The target is a PhoU domain-containing protein from a marine sediment metagenome.

Target sequence: MAGNTRGKLKEQFEGMHRNFEWITYHLQQSLELIKEHKPELSNAIKALHKGAQAMDELARNIYHEI

Starting antibody Fv, numbered sequentially along each chain: VH: EVQLVESGGGLVQPGGSLRLSCAASGYTFSKSYYHWVRQAPGKGLEWVARVDAEDGTTSYNQKFKGRFTLSVDNSKNTAYLQMNSLRAEDTAVYYCARNLLLWWGQGTLVTVSS VL: DIQMTQSPSSLSASVGDRVTITCRSSQSVTFGGIINFLHWYQQKPGKAPKLLIYTGDNLQSGVPSRFSGSGSGTDFTLTISSLQPEDFATYFCSQALSLPRTFGQGTKVEIK

Structure prediction before any mutation:
Amino acid sequence: MAGNTRGKLKEQFEGMHRNFEWITYHLQQSLELIKEHKPELSNAIKALHKGAQAMDELARNIYHEI
Amino acid sequence: EVQLVESGGGLVQPGGSLRLSCAASGYTFSKSYYHWVRQAPGKGLEWVARVDAEDGTTSYNQKFKGRFTLSVDNSKNTAYLQMNSLRAEDTAVYYCARNLLLWWGQGTLVTVSS
Amino acid sequence: DIQMTQSPSSLSASVGDRVTITCRSSQSVTFGGIINFLHWYQQKPGKAPKLLIYTGDNLQSGVPSRFSGSGSGTDFTLTISSLQPEDFATYFCSQALSLPRTFGQGTKVEIK
Repeated sequence: MAGNTRGKLKEQFEGMHRNFEWITYHLQQSLELIKEHKPELSNAIKALHKGAQAMDELARNIYHEI
Repeated sequence: EVQLVESGGGLVQPGGSLRLSCAASGYTFSKSYYHWVRQAPGKGLEWVARVDAEDGTTSYNQKFKGRFTLSVDNSKNTAYLQMNSLRAEDTAVYYCARNLLLWWGQGTLVTVSS
Repeated sequence: DIQMTQSPSSLSASVGDRVTITCRSSQSVTFGGIINFLHWYQQKPGKAPKLLIYTGDNLQSGVPSRFSGSGSGTDFTLTISSLQPEDFATYFCSQALSLPRTFGQGTKVEIK
């Protein structure tokens, strides 16, 4: 079964994309909730959201270079 | 090698509509983000929109709010930009690009003029 | 939106010259103090842009090593160590941290 390094790498990056989708979902939910609780944390959560989305797109770029 | 081919540009009158196509070849279409970026003659680059070809999720530059719609057809390995209510200032070369804008097509010219 | 400002708007240089182009963003494009979501593109007349440098200082495959990128936060530099005739083009920076993606106004490099 194993021995295809390129295929194994692609599987890892496909998994990373799914994980970034989950991270983005939770960050979106957190942005809605934090406005009613501690709005001063909104900027920090927005920064995480931007970073997660930017990292996801970079990871997809690496995926297509494998 | 990744190739992106834009098509659907042309001359259109103000108020008209066009649908641009971005056909991808050489790699799996559905595991990518596709962007549209435009460039008016002699001007800089302006980001229009992005679609996730895997699930159809879109993001738009709010400047184009309500006039442009981005979609995908995975059976044809193609992303589409539907442009409505076109104005003279929409005249530009429209490029399709994949992911971090690493691979760009050659562009398709849209001219909006009476 | 993150505004991107390049300087100079244009320059003329001789083959063999060292060329430096700067890009400034209205907000930091460095995530976590580590990842620079800043890219450089080359565009020749009538052609699509071509990626040169991604994430601040990573050279894209097939790009000559005379191109390099540096910087972090809000200030970034593209350097061409020894200008060649084929380097006549307009150069753009772009940020990829937030949407909308935004681009610098461009720097036109003319070869004497």

All structures and outcomes here come from a predictive model, and none has been tested experimentally.

## Step 1: VH 31 and 32

What happens with VH K31R and S32A, neighbours in CDR-H1?

Prediction: The variant ranks worse than the start, which remains the working design. VH K31 lies against target E14 and Y63, and both its backbone and VH S32 hydrogen-bond to target H64. Alanine lacks serine's hydroxyl, but the model cannot place this variant reliably, leaving the cause open.

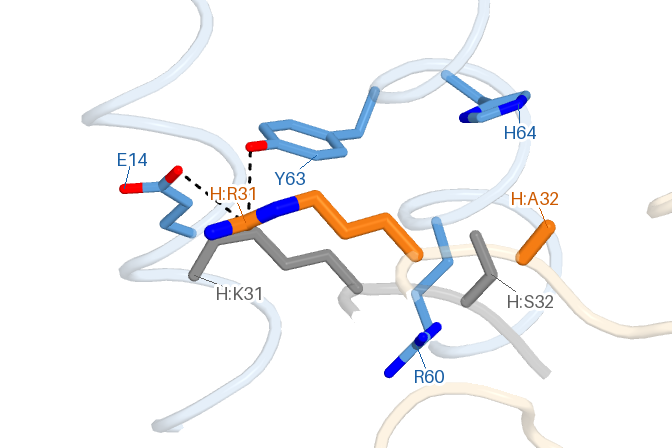
VH K31R and S32A near target E14, R60, Y63 and H64, with old side chains gray, new ones orange and target residues blue. Throughout, dashed lines are the polar contacts of just the one model drawn; the text follows the consensus of the predictions, so the two can differ.

## Step 2: VH 31 and 99

How about VH K31N, with VH N99D in CDR-H3?

Prediction: Computed binding goes down, and the start stays. Asparagine shortens the side chain beside target E14 and Y63, while aspartate adds charge where VH N99 meets target R60 and N61. No dependable pose emerges to distinguish their effects.

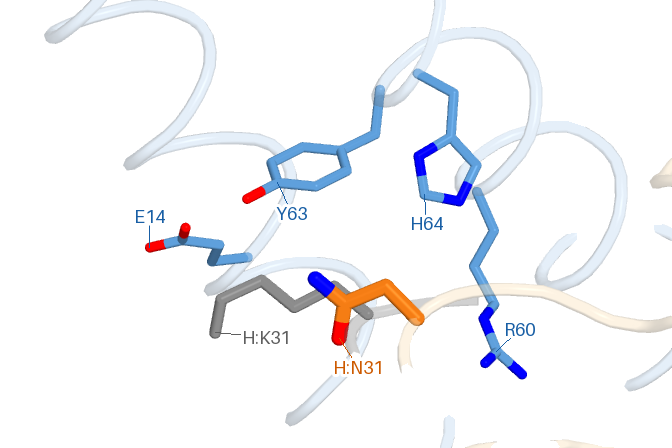
VH K31N with target E14, R60, Y63 and H64.

## Step 3: VH 50 and 100

What follows from VH R50Q in CDR-H2 and VH L100F in CDR-H3?

Prediction: Predicted affinity falls, so both are dropped. Glutamine cannot reproduce VH R50's salt bridge to target E57, and phenylalanine may fit poorly where leucine rests on target L58 and N61. The pose is too uncertain to confirm either idea.

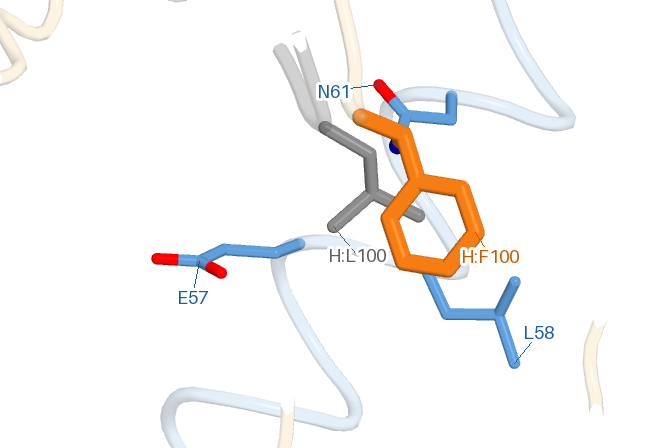
VH L100F with target E57, L58 and N61.

## Step 4: Position 55 in each chain

Where do VH D55P in CDR-H2 and VL T55D in CDR-L2 lead?

Prediction: This pair ranks worse and is discarded. Proline removes a negative charge near target E21 but constrains the loop. VL T55 contacts target L58, a hydrophobic partner unlikely to welcome aspartate. Either could matter, as the variant has no trustworthy pose.

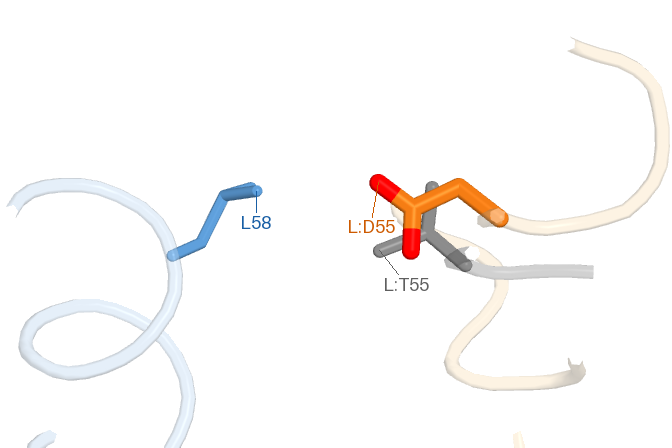
VL T55D beside target L58.

## Step 5: VH 102 and VL 101

What do VH L102N in CDR-H3 and VL R101K in CDR-L3 do?

Prediction: The variant ranks better and becomes the working design. Leucine only grazes target N61, whereas asparagine's amide hydrogen-bonds to it. Lysine preserves arginine's salt bridge to target E57. The new hydrogen bond is a plausible explanation, though the mutations are not tested separately.

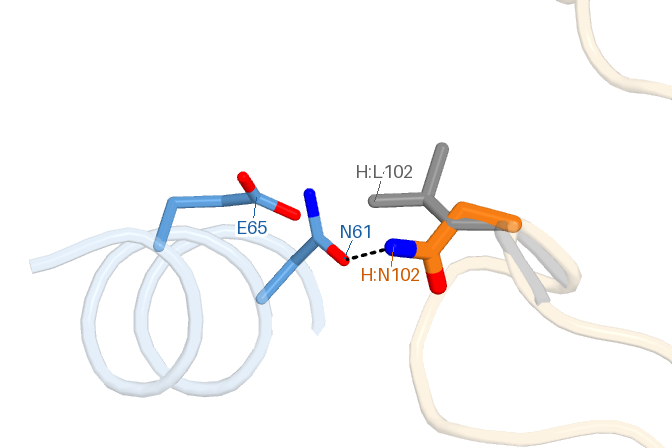
VH L102N with target N61 and E65.

## Step 6: VH 34 and VL 98

How does the design respond to VH Y34H in CDR-H1 and VL S98D in CDR-L3?

Prediction: Computed binding goes up, and both carry forward. Aspartate keeps serine's contact with target K50 and adds a salt bridge. Neither residue at VH 34 steadily touches the target, but an indirect effect is possible: VH Y27 now meets target H64, and the VH K31 backbone hydrogen-bonds to target R60.

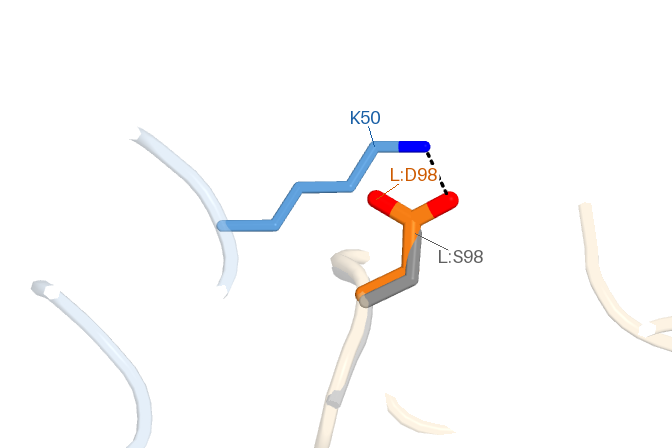
VL S98D beside target K50.

## Step 7: VH 99

What does VH N99Y do on its own?

Prediction: The antibody is less likely to bind, by the model, so asparagine stays. Both residues contact target N61 and hydrogen-bond to target H64, but tyrosine leans on H64 and loses asparagine's packing with target R60. This suggests that a compact side chain fits better here.

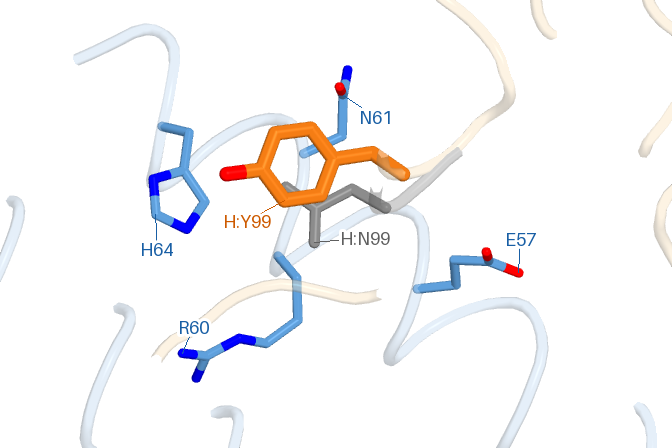
VH N99Y among target E57, R60, N61 and H64.

## Step 8: VH 55

And VH D55S alone?

Prediction: Predicted affinity rises, and serine joins the working design. Aspartate sits near target E21, like charge facing like, while neutral serine hardly touches it. Relieved repulsion probably outweighs the changes at VH D52, which loses its salt bridge to target R60 and approaches target D56. Step 4 also removed this charge, but with proline and a second mutation.

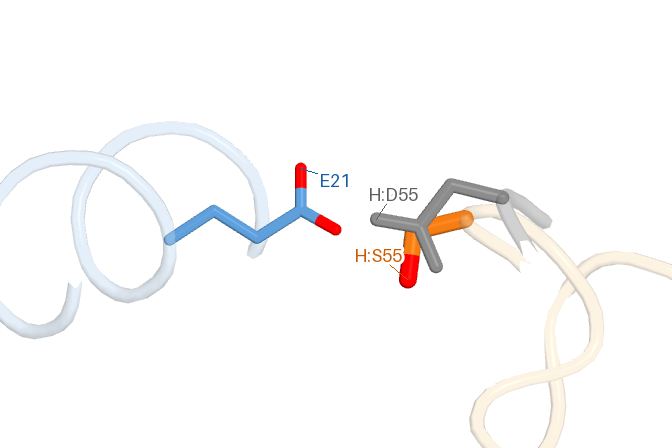
VH D55S beside target E21.

## Step 9: VH 27 and 50

What comes of VH Y27W in CDR-H1 with VH R50T?

Prediction: The variant ranks far worse, and the working design stands. Tryptophan rests on target H64 as tyrosine does, but short, neutral threonine scarcely reaches target E57. The lost salt bridge is the likelier cause, consistent with step 3, although neither step isolates it.

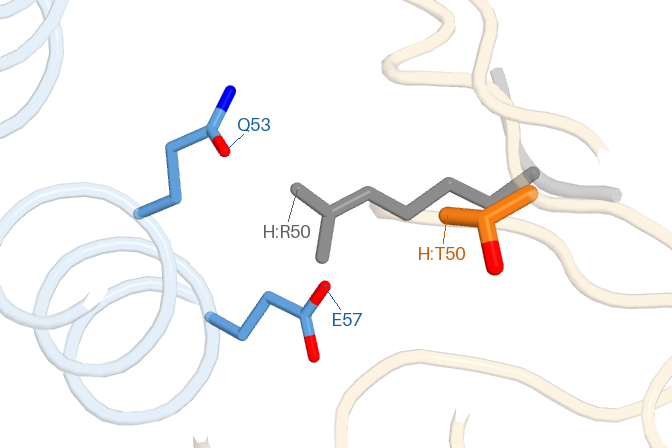
VH R50T with target Q53 and E57.

## Step 10: VH 28, VL 31 and VL 55

How do VH T28L in CDR-H1, VL F31L in CDR-L1 and VL T55M fare?

Prediction: Computed binding goes down sharply, and none is kept. VH 28 trades a glancing touch on target H64 for packing on target Y63. VL 31 still meets target G51 and M55, and VL 55 still meets target L58. These contacts do not explain the drop.

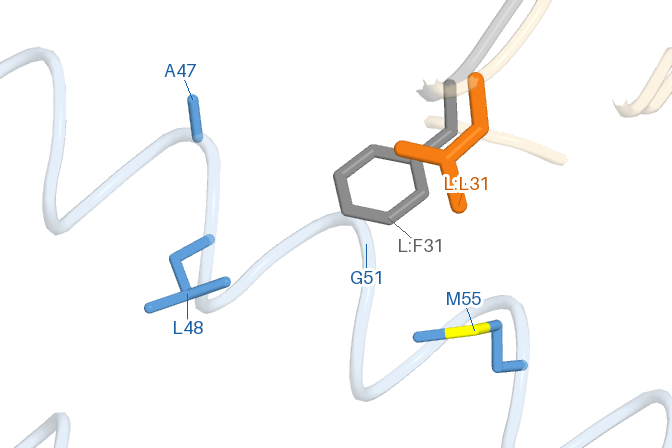
VL F31L with target A47, L48, G51 and M55.

## Step 11: VH 102 and VL 98

What if VH N102L and VL D98S restore the starting residues?

Prediction: Predicted affinity falls steeply, so N102 and D98 remain. Leucine gives up the hydrogen bond to target N61, merely brushing it and target E65. Serine touches target K50 without a salt bridge, and VH Y27 leaves target H64. This supports the polar pair jointly, without apportioning credit.

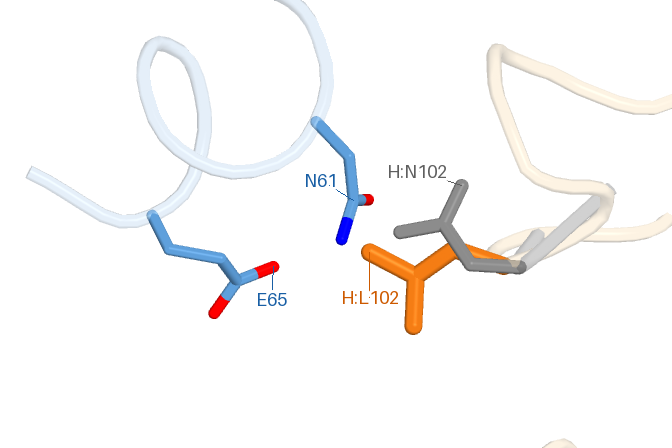
VH N102L with target N61 and E65.

## Step 12: VH 28, 32 and 100

What is the effect of VH T28Q, S32A and L100I?

Prediction: The trio ranks better and becomes the working design. Where threonine grazes target H64, glutamine packs against and hydrogen-bonds to target Y63, while its backbone bonds to H64. Alanine gives up serine's bond to H64, and isoleucine keeps leucine's contacts with target E57, L58 and N61.

Elsewhere, VH N102 settles against target N61 and bonds to target E65, while VH K31 leaves target E14. The new polar contacts may drive the gain. S32A, also present in step 1, is tolerated in this company.

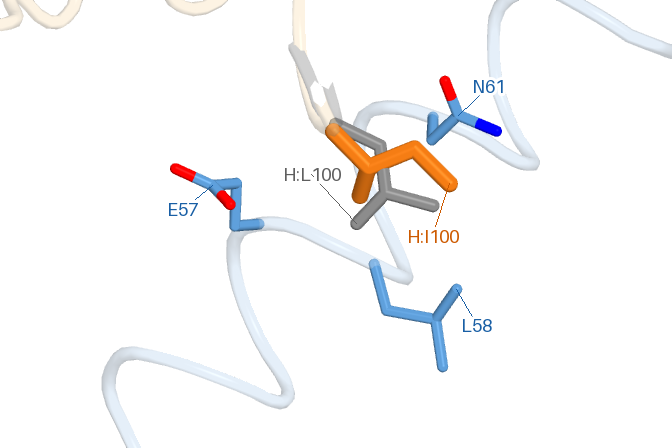
VH L100I with target E57, L58 and N61.

## Step 13: VH 52, 54 and 102

What about VH D52E and E54D in CDR-H2, plus VH N102R?

Prediction: Computed binding goes down, and all are set aside. VH E52 keeps the hydrogen bond to target H17 and adds packing, but now lies near target D56 as well as E21. VH D54 retains the salt bridge to target R60 yet also nears E21.

Arginine replaces asparagine's bonds to target N61 and E65 with a salt bridge to E65, which VH R98 loses. VH Y33 also leaves H17. Repulsion and competition for E65 may both contribute.

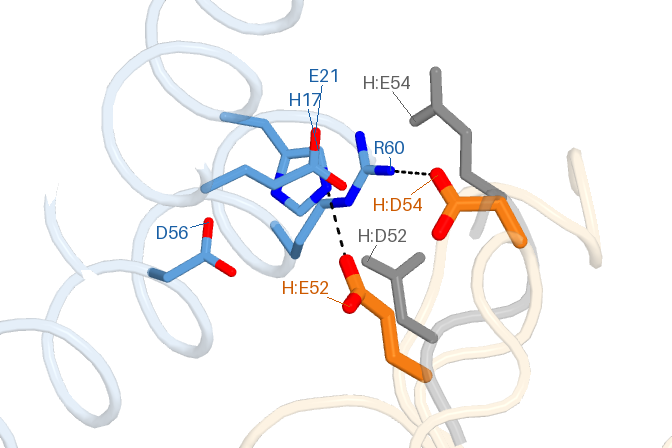
VH D52E and E54D with target H17, E21, D56 and R60.

## Step 14: VH 99 and VL 37

How does VH N99D perform alongside VL F37Y in CDR-L1?

Prediction: By the model, this variant is far less likely to bind, and it is dropped. Aspartate still contacts target R60 and N61 but loses the hydrogen bonds to target H64 and the R60 backbone, perhaps because it cannot donate them. Tyrosine stays on target A54 and M55 and bonds to the M55 backbone, but leaves target L58. Contacts around H64 also rearrange, so the blame may be shared.

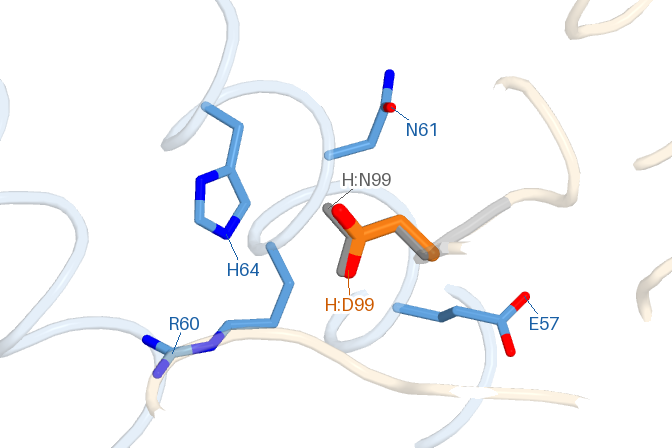
VH N99D among target E57, R60, N61 and H64.

## Step 15: VH 27, VH 33 and VL 97

What results from VH Y27L and Y33R in CDR-H1, with VL L97Y in CDR-L3?

Prediction: The variant ranks worse, leaving the working design unchanged. VH L27 largely loses tyrosine's contact with target H64. VH R33 forms salt bridges to target D56 and E57 and hydrogen-bonds to target Q53, but abandons tyrosine's packing on target H17 and R60. VL Y97 stays on target K50 and bonds to the target A47 backbone.

The VH R98 bridge to target E65 and VL F37's contact with target L58 also disappear. The new bonds apparently cannot offset these losses.

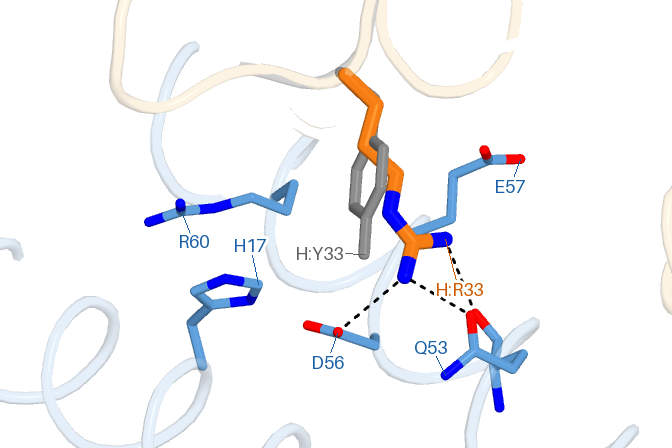
VH Y33R with target H17, Q53, D56, E57 and R60.

## Step 16: VH 99, VL 37 and VL 55

Where do VH N99W, VL F37Y and VL T55L take the design?

Prediction: Predicted affinity falls a long way, and none is retained. Tryptophan may crowd the site where asparagine bonds to target R60 and H64, while both VL mutations alter residues touching target L58. Without a reliable pose, this remains conjecture.

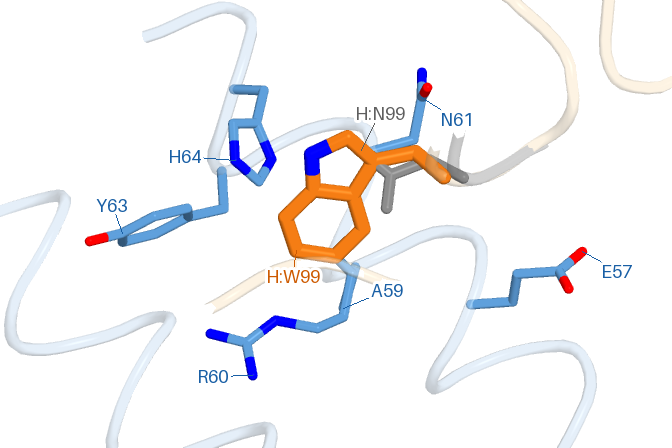
VH N99W laid onto the working design's pose, with target E57, A59, R60, N61, Y63 and H64.

## What the target asks of a binder

The best design, from step 12, ranks far better than the start and has a confidently predicted interface. It carries VH T28Q, S32A, Y34H, D55S, L100I and L102N, with VL S98D and R101K.

Final sequence: VH: EVQLVESGGGLVQPGGSLRLSCAASGYQFSKAYHHWVRQAPGKGLEWVARVDAESGTTSYNQKFKGRFTLSVDNSKNTAYLQMNSLRAEDTAVYYCARNILNWWGQGTLVTVSS VL: DIQMTQSPSSLSASVGDRVTITCRSSQSVTFGGIINFLHWYQQKPGKAPKLLIYTGDNLQSGVPSRFSGSGSGTDFTLTISSLQPEDFATYFCSQALDLPKTFGQGTKVEIK

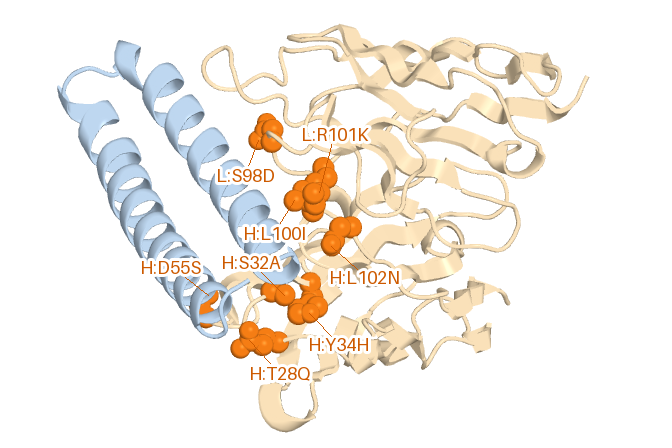
The final complex, with the target pale blue, the binder pale orange and side chains differing from the start as orange spheres.

The predictions favor complementary charges along this helical surface: VH R50 and VL K101 at target E57, VL D98 at target K50, VH E54 at target R60, and VH R98 at target E65. Near target E21, they prefer neutral serine to aspartate at VH 55.

They also favor neutral amides around target R60 to E65, supplied by VH Q28, N99 and N102. Aromatic VH Y27 and Y33 cover target H64 and the H17, D56 and R60 patch, respectively. VL F31, I35 and F37, with VH I100, provide hydrophobic packing around target M55 and L58.

The model's results argue against bulky or acidic residues at VH 99, removing the charge at VH 50, crowding acids near target E21, and trading aromatic packing for extra salt bridges. Only VH N99Y and D55S were tested alone, so the other preferences rest on combined mutations and modelled contacts.